Designing a minibinder against a 3-hydroxylacyl-ACP dehydratase

The starting design is a 65-residue minibinder that lays a helix and a strand against a 3-hydroxylacyl-ACP dehydratase from Pseudomonadota. Every structure and every verdict on binding here comes from computation, not experiment.

Target sequence: MSGAAQPPAAGVGHDTRPGTARGRDWIAARIPHQGDMCLLEQVHDWDDTRIRCSAHSHRNPANPLRSGGRLGVMAGIEYAAQAIAVHGALLAGADAPPAPGFLGSARGVECHVARLDDLDTELVIEAERLSGDARTLLYAFSLTAGGRLLLGGRASVVLGATPAANASS

Starting binder sequence: MNPEEALELLKELLEKIEPLVKPGGSFDIDIVKDGPYILFDVKNRKDPSEYKEVYVPLRKIFFRR

Here is the predicted structure of the unmutated complex.
């Protein structure tokens, strides 16, 4: 697959990668979230340990994480989890089927605002892998808008893959 | 756990912890599966008197389709 044998092609320069072409439709096909639950809009850049995404869905009144008409800042944990899932899909190769995953924990989560839905600028979601094995990944994450930090912390994501002997080796 | 189950868990967690969340807050969230239940253990790191344990029956979480 493409992840195992990446040639030094168009990806050497930032402007030649189709990273901006990885929009919402591409993301929705690679993660198990559909419709308004696909929270991310675009993958901007990524490498073996990190990913940067953007989103506009905090402004969407139909966002399924809204409660009482508001999108609380802690919903940002799901934005991070989706970015982490997208990162996993990119590392496995563009043709790999979506890998299931879910939040196992969120640690040191620091809130700097109360809600996301009143922010005029796009959300930027950054995630960096700190550790991981075949079943569990640990990432540091942050959400910003207009350069201001909104939420940060560490998230563990449990991969719903088969824990068979090959998966554990 | 499938994506619909994960979404319902997340919605339940976010709804239940919303009253605790304010700017400047710092939280640890642990998710523990215990038989027919999912336990969310949410702790406010800056005010130990503010914490919440949320138990969600596993079958309730799967009710969507």

The binder's first helix rests Leu7, Leu10, Leu14 and Ile17 on a largely nonpolar target surface that includes Met37, Leu65, Met74 and Ala75. Its first strand, from Phe27 to Ile31, makes backbone hydrogen bonds with target Gly104, Ala106, Gly108 and Val109. The loop between helix and strand reaches target Cys111 to Ala114. All mutations are in the binder, and each design is built on and compared with the running best, initially this starting design.

The first design combines p.Leu14Gly and p.Pro23Ser, and the calculation disfavors it. Leu14 had packed on target Leu65, Met74 and Ala75, and Pro23 on target Val113 and Ala114. No reliable pose emerges, so the new contacts are unknown. Both mutations remove nonpolar surface and add flexibility, and either could be responsible.

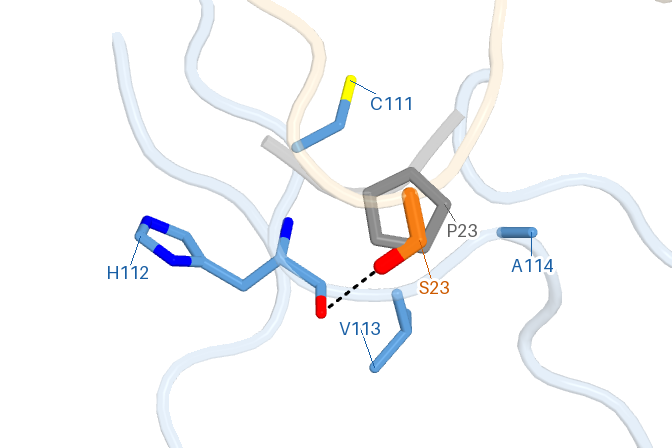
The p.Pro23Ser site, with the old side chain in gray, the new one in orange, and target Cys111 to Ala114 in blue. Only one of the repeated predictions is pictured each time, with dashes for its possible hydrogen bonds; the description keeps to bonds found in a majority of the models.

Pairing p.Pro23Ile with p.Phe27His is favored by the calculation. Ile23 widens the loop's packing to cover target Cys111 through Ala114. His27 keeps the backbone bonds to target Gly108 and Val109 but gives up phenylalanine's packing on Met74 and Cys111. Binder Glu18 also loses its salt bridge to target Arg70, and binder Gly25 its backbone bond to target Cys111. Broader loop packing may outweigh these losses, though neither mutation is tested alone. Both carry forward in the new running best.

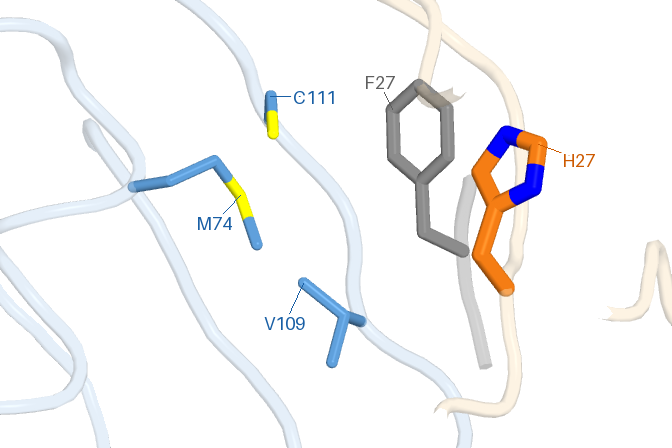
The p.Phe27His mutation beside target Met74, Val109 and Cys111.

With p.Val21Leu and p.Ile23Thr, the design is strongly disfavored. Leu21 packs on target Met74 as valine did, but the smaller, more polar Thr23 holds only target His112. Binder Met1 also leaves target Phe102. Reduced loop packing is a plausible cause, although the bulkier leucine may contribute.

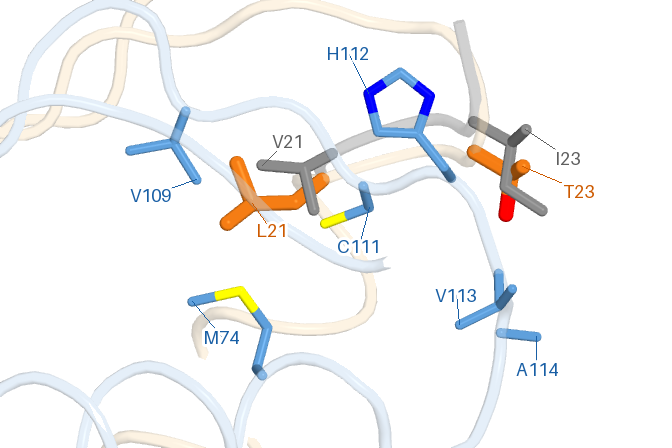
The p.Ile23Thr and p.Val21Leu mutations near target Met74 and Cys111 to Ala114.

The calculation also disfavors p.Leu9Val with p.Lys11Met. Helix position 9 makes no lasting target contact in either form. Lys11 only grazed target Pro64, whereas Met11 packs on target Leu65, which binder Leu10 now loses. One contact seems merely to replace another, and valine's weaker preference for helices may add a cost.

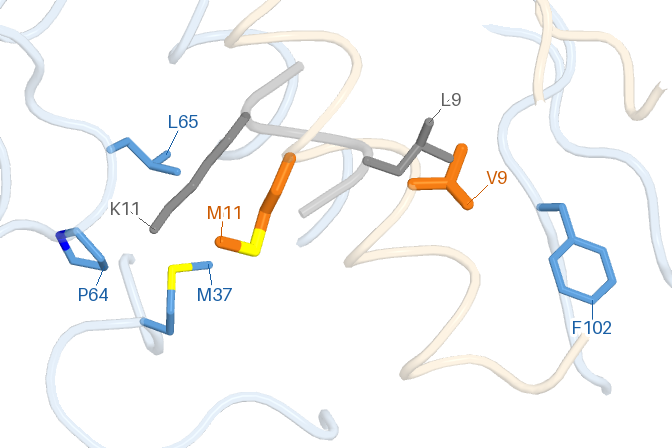
The p.Lys11Met and p.Leu9Val mutations with target Met37, Pro64, Leu65 and Phe102.

On its own, p.Leu14Gln is disfavored. Glutamine hydrogen-bonds to the backbone of target Leu65 and Ala75 and still packs on Ala75, but leucine's packing on Leu65 and Met74 is gone. Binder Ile17 also loses target Met74, while binder Glu18 regains its salt bridge. The new polar bonds apparently cannot repay the loss of nonpolar packing in this patch.

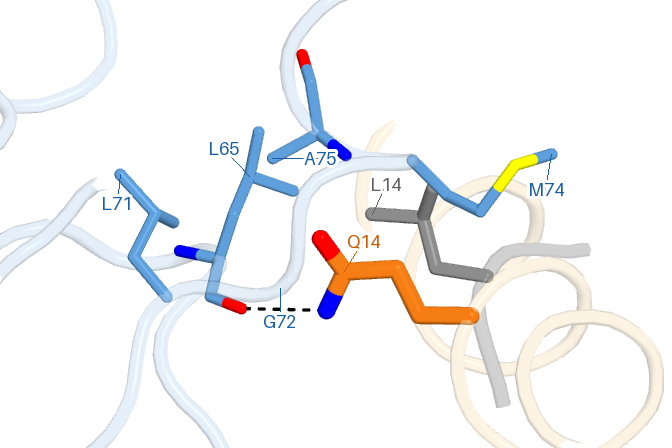
The p.Leu14Gln mutation among target Leu65, Met74 and Ala75.

Next comes p.Leu13Trp, which the calculation disfavors. Leu13 only brushed target Leu103, whereas tryptophan packs on both Leu103 and Ile77. However, binder Met1 loses target Phe102 and binder Ile17 loses target Met74, suggesting that the large ring makes room at the expense of the helix's fit.

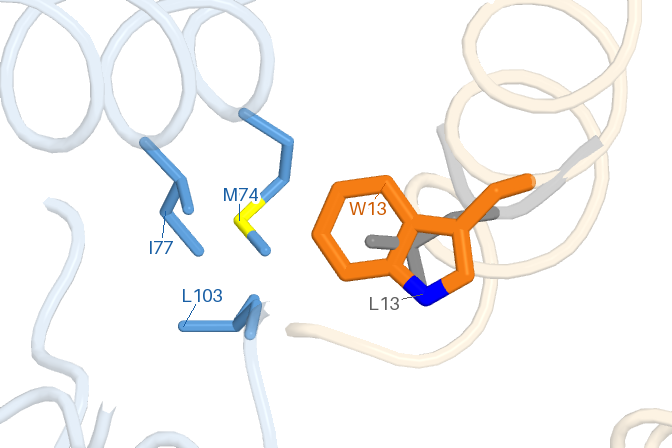
The p.Leu13Trp mutation near target Met74, Ile77 and Leu103.

The design with p.Asp30Phe is favored. This strand position trades a salt bridge with target Arg107 for packing on Ser105 and Arg107. An exposed salt bridge competes with water and often gains little, whereas an aromatic ring can cover arginine's long side chain, which may explain the preference. Phe30 joins Ile23 and His27 in the running best.

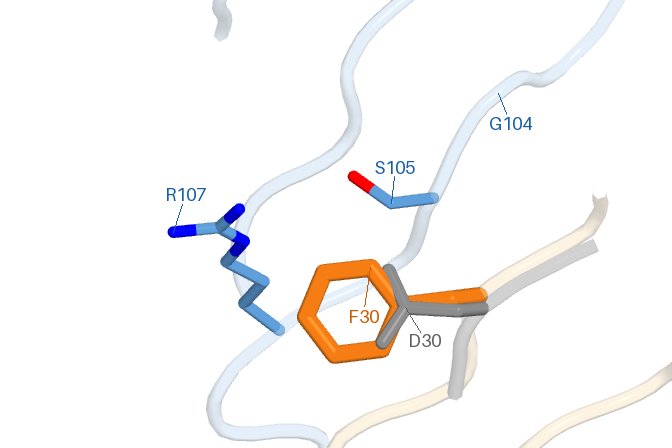
The p.Asp30Phe mutation beside target Gly104, Ser105 and Arg107.

Combining p.Leu14Arg and p.Arg45Glu is heavily disfavored, and the binder has no dependable pose. Loop residue Arg45 had been near the like charge of target Arg154, so glutamate might seem helpful. Arg14, though, puts a charge where leucine covered target Leu65, Met74 and Ala75. That fits the glutamine result, but the effect of Glu45 cannot be separated out.

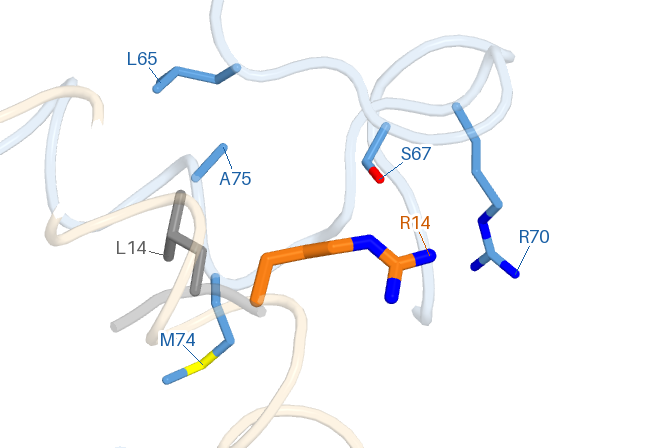
The p.Leu14Arg site with target Leu65, Arg70, Met74 and Ala75.

For p.His27Phe with p.Lys33Arg, the calculation is unfavorable. Phe27 keeps the backbone pairing and packs on target Cys111, while Arg33, like lysine, only skims the target around Ala164. Binder Gly24 and Gly25 gain backbone bonds to target Cys111, but binder Ser26 stops packing on target Glu110. That loss may matter, although the contacts give no clear explanation.

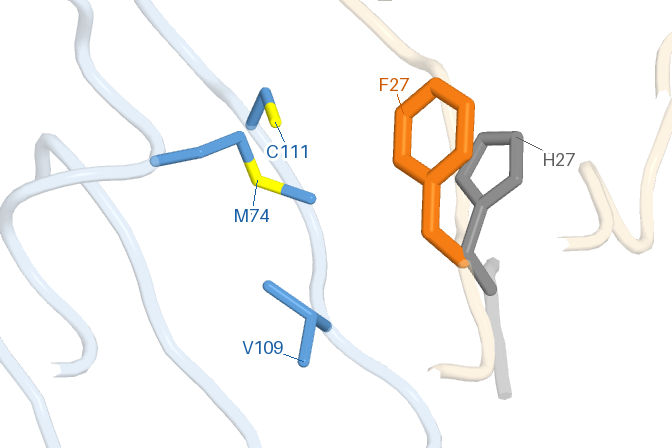
The p.His27Phe mutation near target Met74, Val109 and Cys111.

At the binder's last residue, p.Arg65Phe is disfavored. Neither side chain makes a persistent target contact, so the contacts do not explain this result.

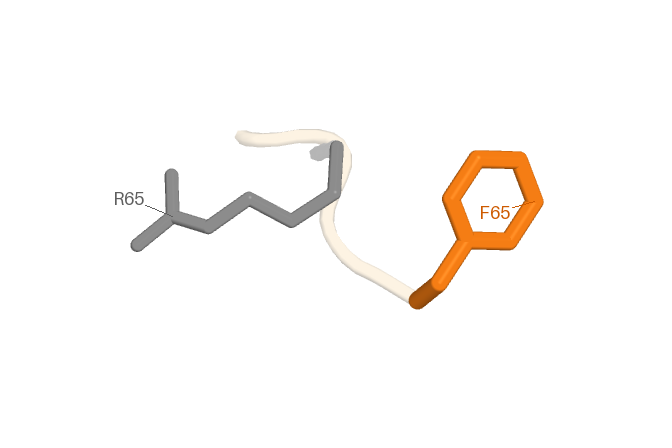
The p.Arg65Phe mutation, with the old binder laid onto the new pose and no target residue close enough to draw.

The calculation strongly disfavors p.Glu5Ala with p.Leu14Thr. Helix position 5 has no stable target contact before or after. Thr14 keeps target Met74 and Ala75 but loses Leu65, and new contacts from binder Leu13 to target Met74 and from binder Glu15 to target Ser67 do not rescue the design. Short, polar threonine probably fills leucine's place poorly, though Ala5 may share the blame.

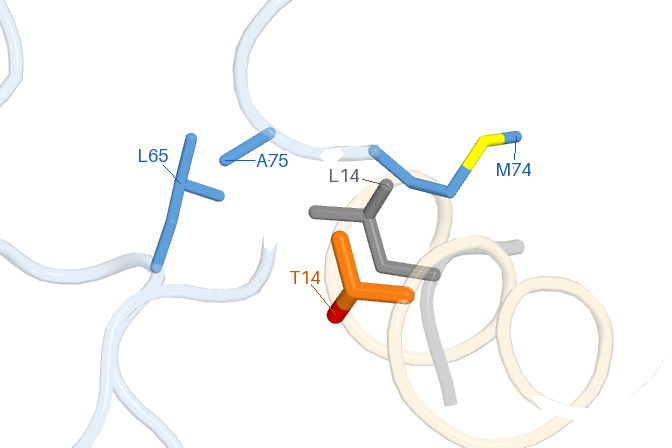
The p.Leu14Thr mutation facing target Leu65, Met74 and Ala75.

Together, p.Ile29Trp and p.Ile31Asn are disfavored by a wide margin, with no trustworthy pose. Ile29 had bonded through its backbone to target Ala106, and Ile31 to target Gly104 while also packing on Leu103. Branched, nonpolar isoleucine suits a strand, so either a bulky ring or a polar amide could upset this pairing.

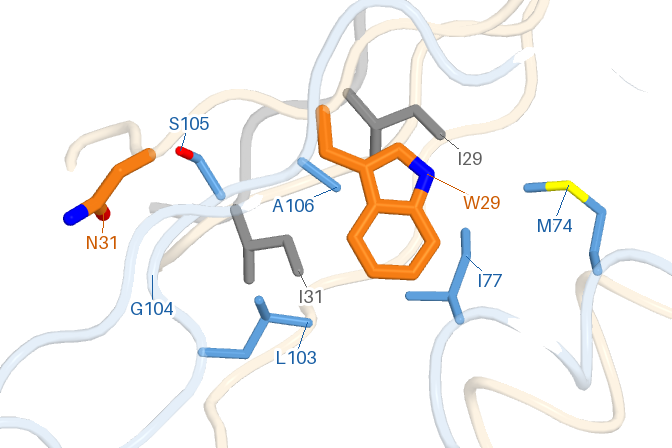
The p.Ile29Trp and p.Ile31Asn sites with target Met74, Ile77 and Leu103 to Ala106.

A design bearing p.Gly25Lys and p.His27Tyr is disfavored. Lys25, like glycine, only grazes the target near Val109 and Glu110. Tyr27 keeps the backbone pairing and packs on target Met74, as binder Ile29 now does, and binder Gly24 bonds to target Cys111. Yet binder Ser26 again loses target Glu110. The loop may need glycine's flexibility, or the larger ring may fit less well.

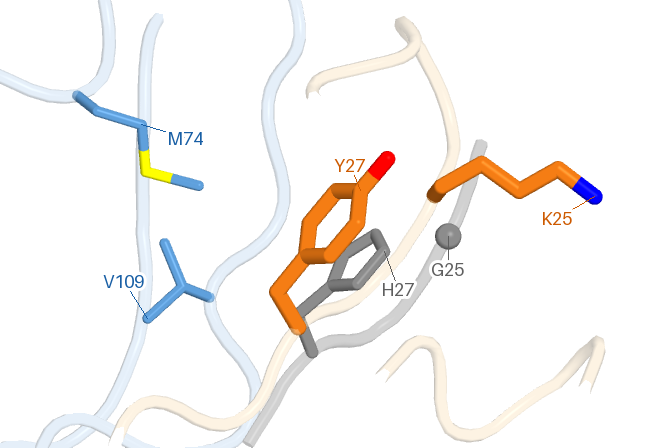
The p.His27Tyr and p.Gly25Lys mutations near target Met74 and Val109.

The single mutation p.Ser26Gly is sharply disfavored. Serine packed on target Glu110, whereas glycine makes only glancing contact with Val109 and Glu110. Binder Gly24 gains a backbone bond to target Cys111 and binder Ile29 packs on target Met74, to no avail. Serine probably matters both for its contact and for steadying the loop, which now has three consecutive glycines.

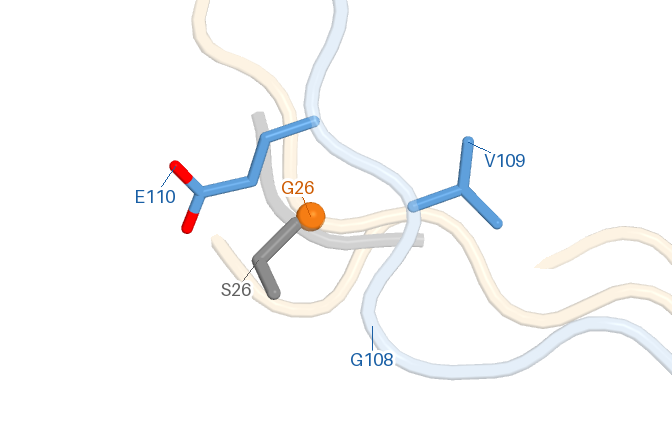
The p.Ser26Gly mutation beside target Gly108, Val109 and Glu110.

Shortening a helix side chain with p.Glu18Asp is disfavored by the calculation. Glutamate packed on target Met74, while aspartate forms a salt bridge with target Arg70 instead. Binder Gly24 gains its bond to target Cys111, and binder Ser26 loses target Glu110. As at position 30, packing appears to be worth more than the charge pair.

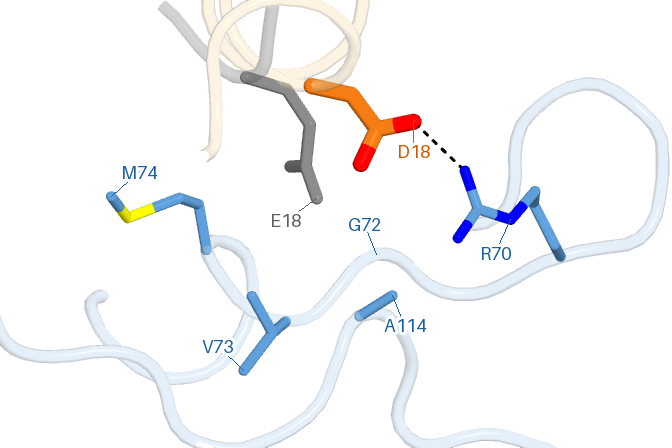
The p.Glu18Asp mutation near target Arg70, Gly72, Val73 and Met74.

The pair p.Met1Thr and p.Phe62Tyr is strongly disfavored. Met1 packed on target Phe102 and Thr162, whereas Thr1 holds no contact. Position 62, in the second helix, stays clear of the target in both forms. Despite binder Gly24 again bonding to target Cys111, losing methionine's long, nonpolar reach is the likelier cause, though it is not isolated.

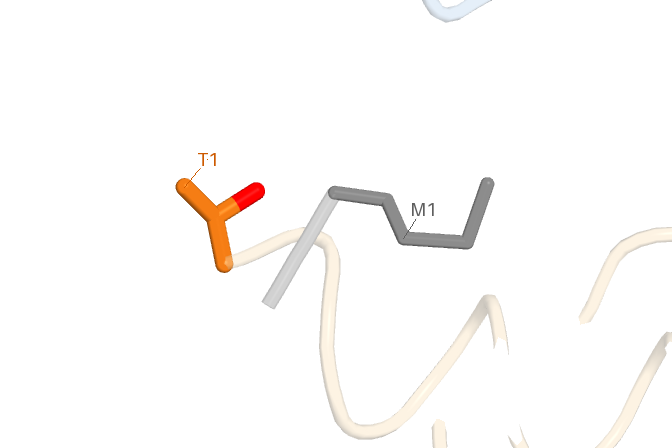
The p.Met1Thr mutation, with the old binder laid onto the new pose and no target residue within drawing range.

With p.Ile29Leu, the calculation turns heavily against the design. Leucine keeps the backbone bond to target Ala106 and adds packing there, and binder Gly24 bonds to target Cys111, but binder Ile31 loses target Leu103. The two side chains are isomers, so shape probably matters: isoleucine branches nearer the backbone, which tends to support a strand.

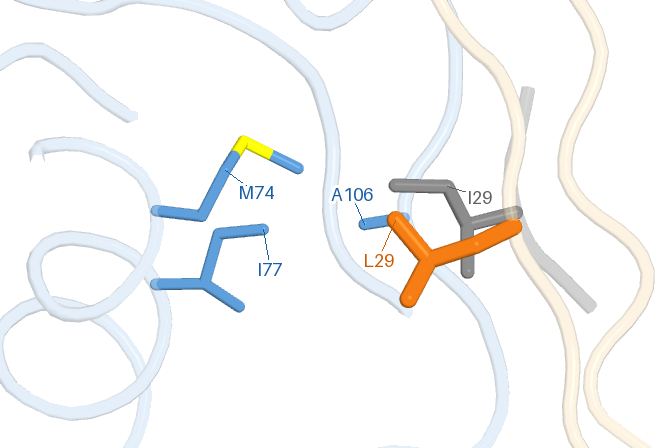
The p.Ile29Leu mutation with target Met74, Ile77 and Ala106.

Introducing p.Lys11Asp with p.His27Val is greatly disfavored. Asp11 grazes target Leu65 where lysine grazed Pro64, and Val27 retains the backbone pairing. The whole binder shifts, however: its Ile31 gains packing on target Gly104, while its Leu7 and Leu10 lose target Met37 and Leu65. The loosened helix may explain the result, but either mutation could cause the shift.

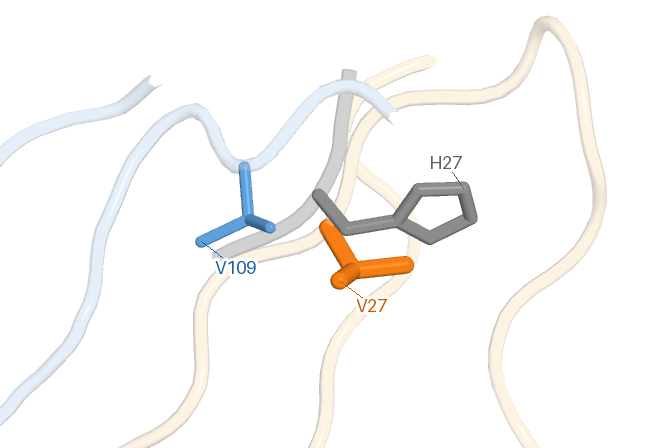
The p.His27Val mutation beside target Val109.

The design carrying p.Ala6Arg and p.Tyr55Trp is favored by the calculation. Ala6, in the first helix, had no lasting contact. Arginine packs on target His33 and Phe102, hydrogen-bonds to His33 and the Gly101 backbone, and forms a salt bridge with Glu78. Its long stem and charged tip suit this mixed surface. Position 55, in the third strand, has no stable target contact either way, so Arg6 is the likelier contributor, though it is not tested alone. Both mutations enter the running best.

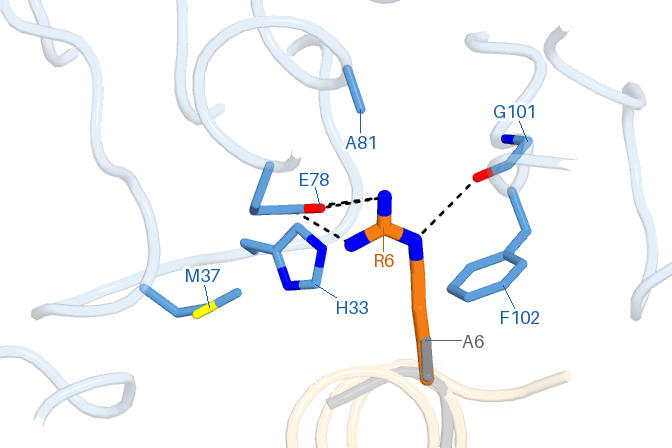
The p.Ala6Arg mutation among target His33, Glu78, Gly101 and Phe102.

This design is the best overall, carrying p.Ala6Arg, p.Pro23Ile, p.Phe27His, p.Asp30Phe and p.Tyr55Trp. The calculation favors it strongly over the start and predicts its interface with confidence.

Final binder sequence: MNPEERLELLKELLEKIEPLVKIGGSHDIFIVKDGPYILFDVKNRKDPSEYKEVWVPLRKIFFRR

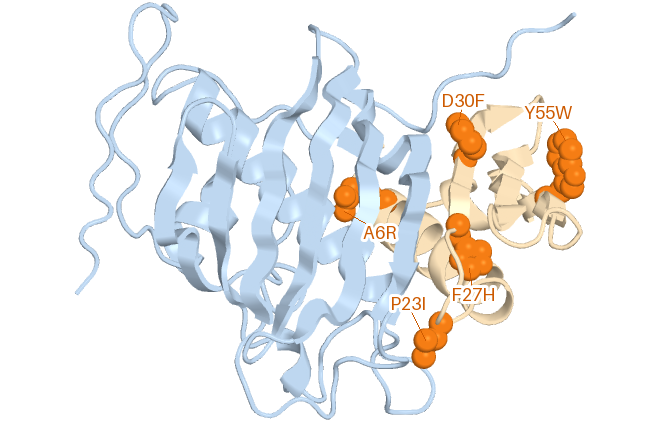
The whole final complex, with the target in pale blue, the binder in pale orange and side chains that differ from the start as orange spheres.

For this target, the predictions favor a helix with nonpolar side chains at binder positions 7, 10, 14 and 17, especially leucine at 14 against target Leu65, Met74 and Ala75. The preferred design flanks these with Met1 on target Phe102, Arg6 reaching target His33 and Glu78, and Glu18 lying on target Met74. Its loop uses Val21 and Ile23 for nonpolar packing and Ser26 against target Glu110. Its strand keeps the backbone pairing, with isoleucine at 29 and 31, phenylalanine at 30 over target Arg107, and histidine at 27, though that last choice is never isolated.

The predictions argue against polar or tiny residues at binder position 14, tryptophan at 13, glycine at 26 and even leucine at 29. More broadly, they disfavor giving up established packing for a lone salt bridge or hydrogen bond, and they lean toward new contacts that leave both helix and strand seated.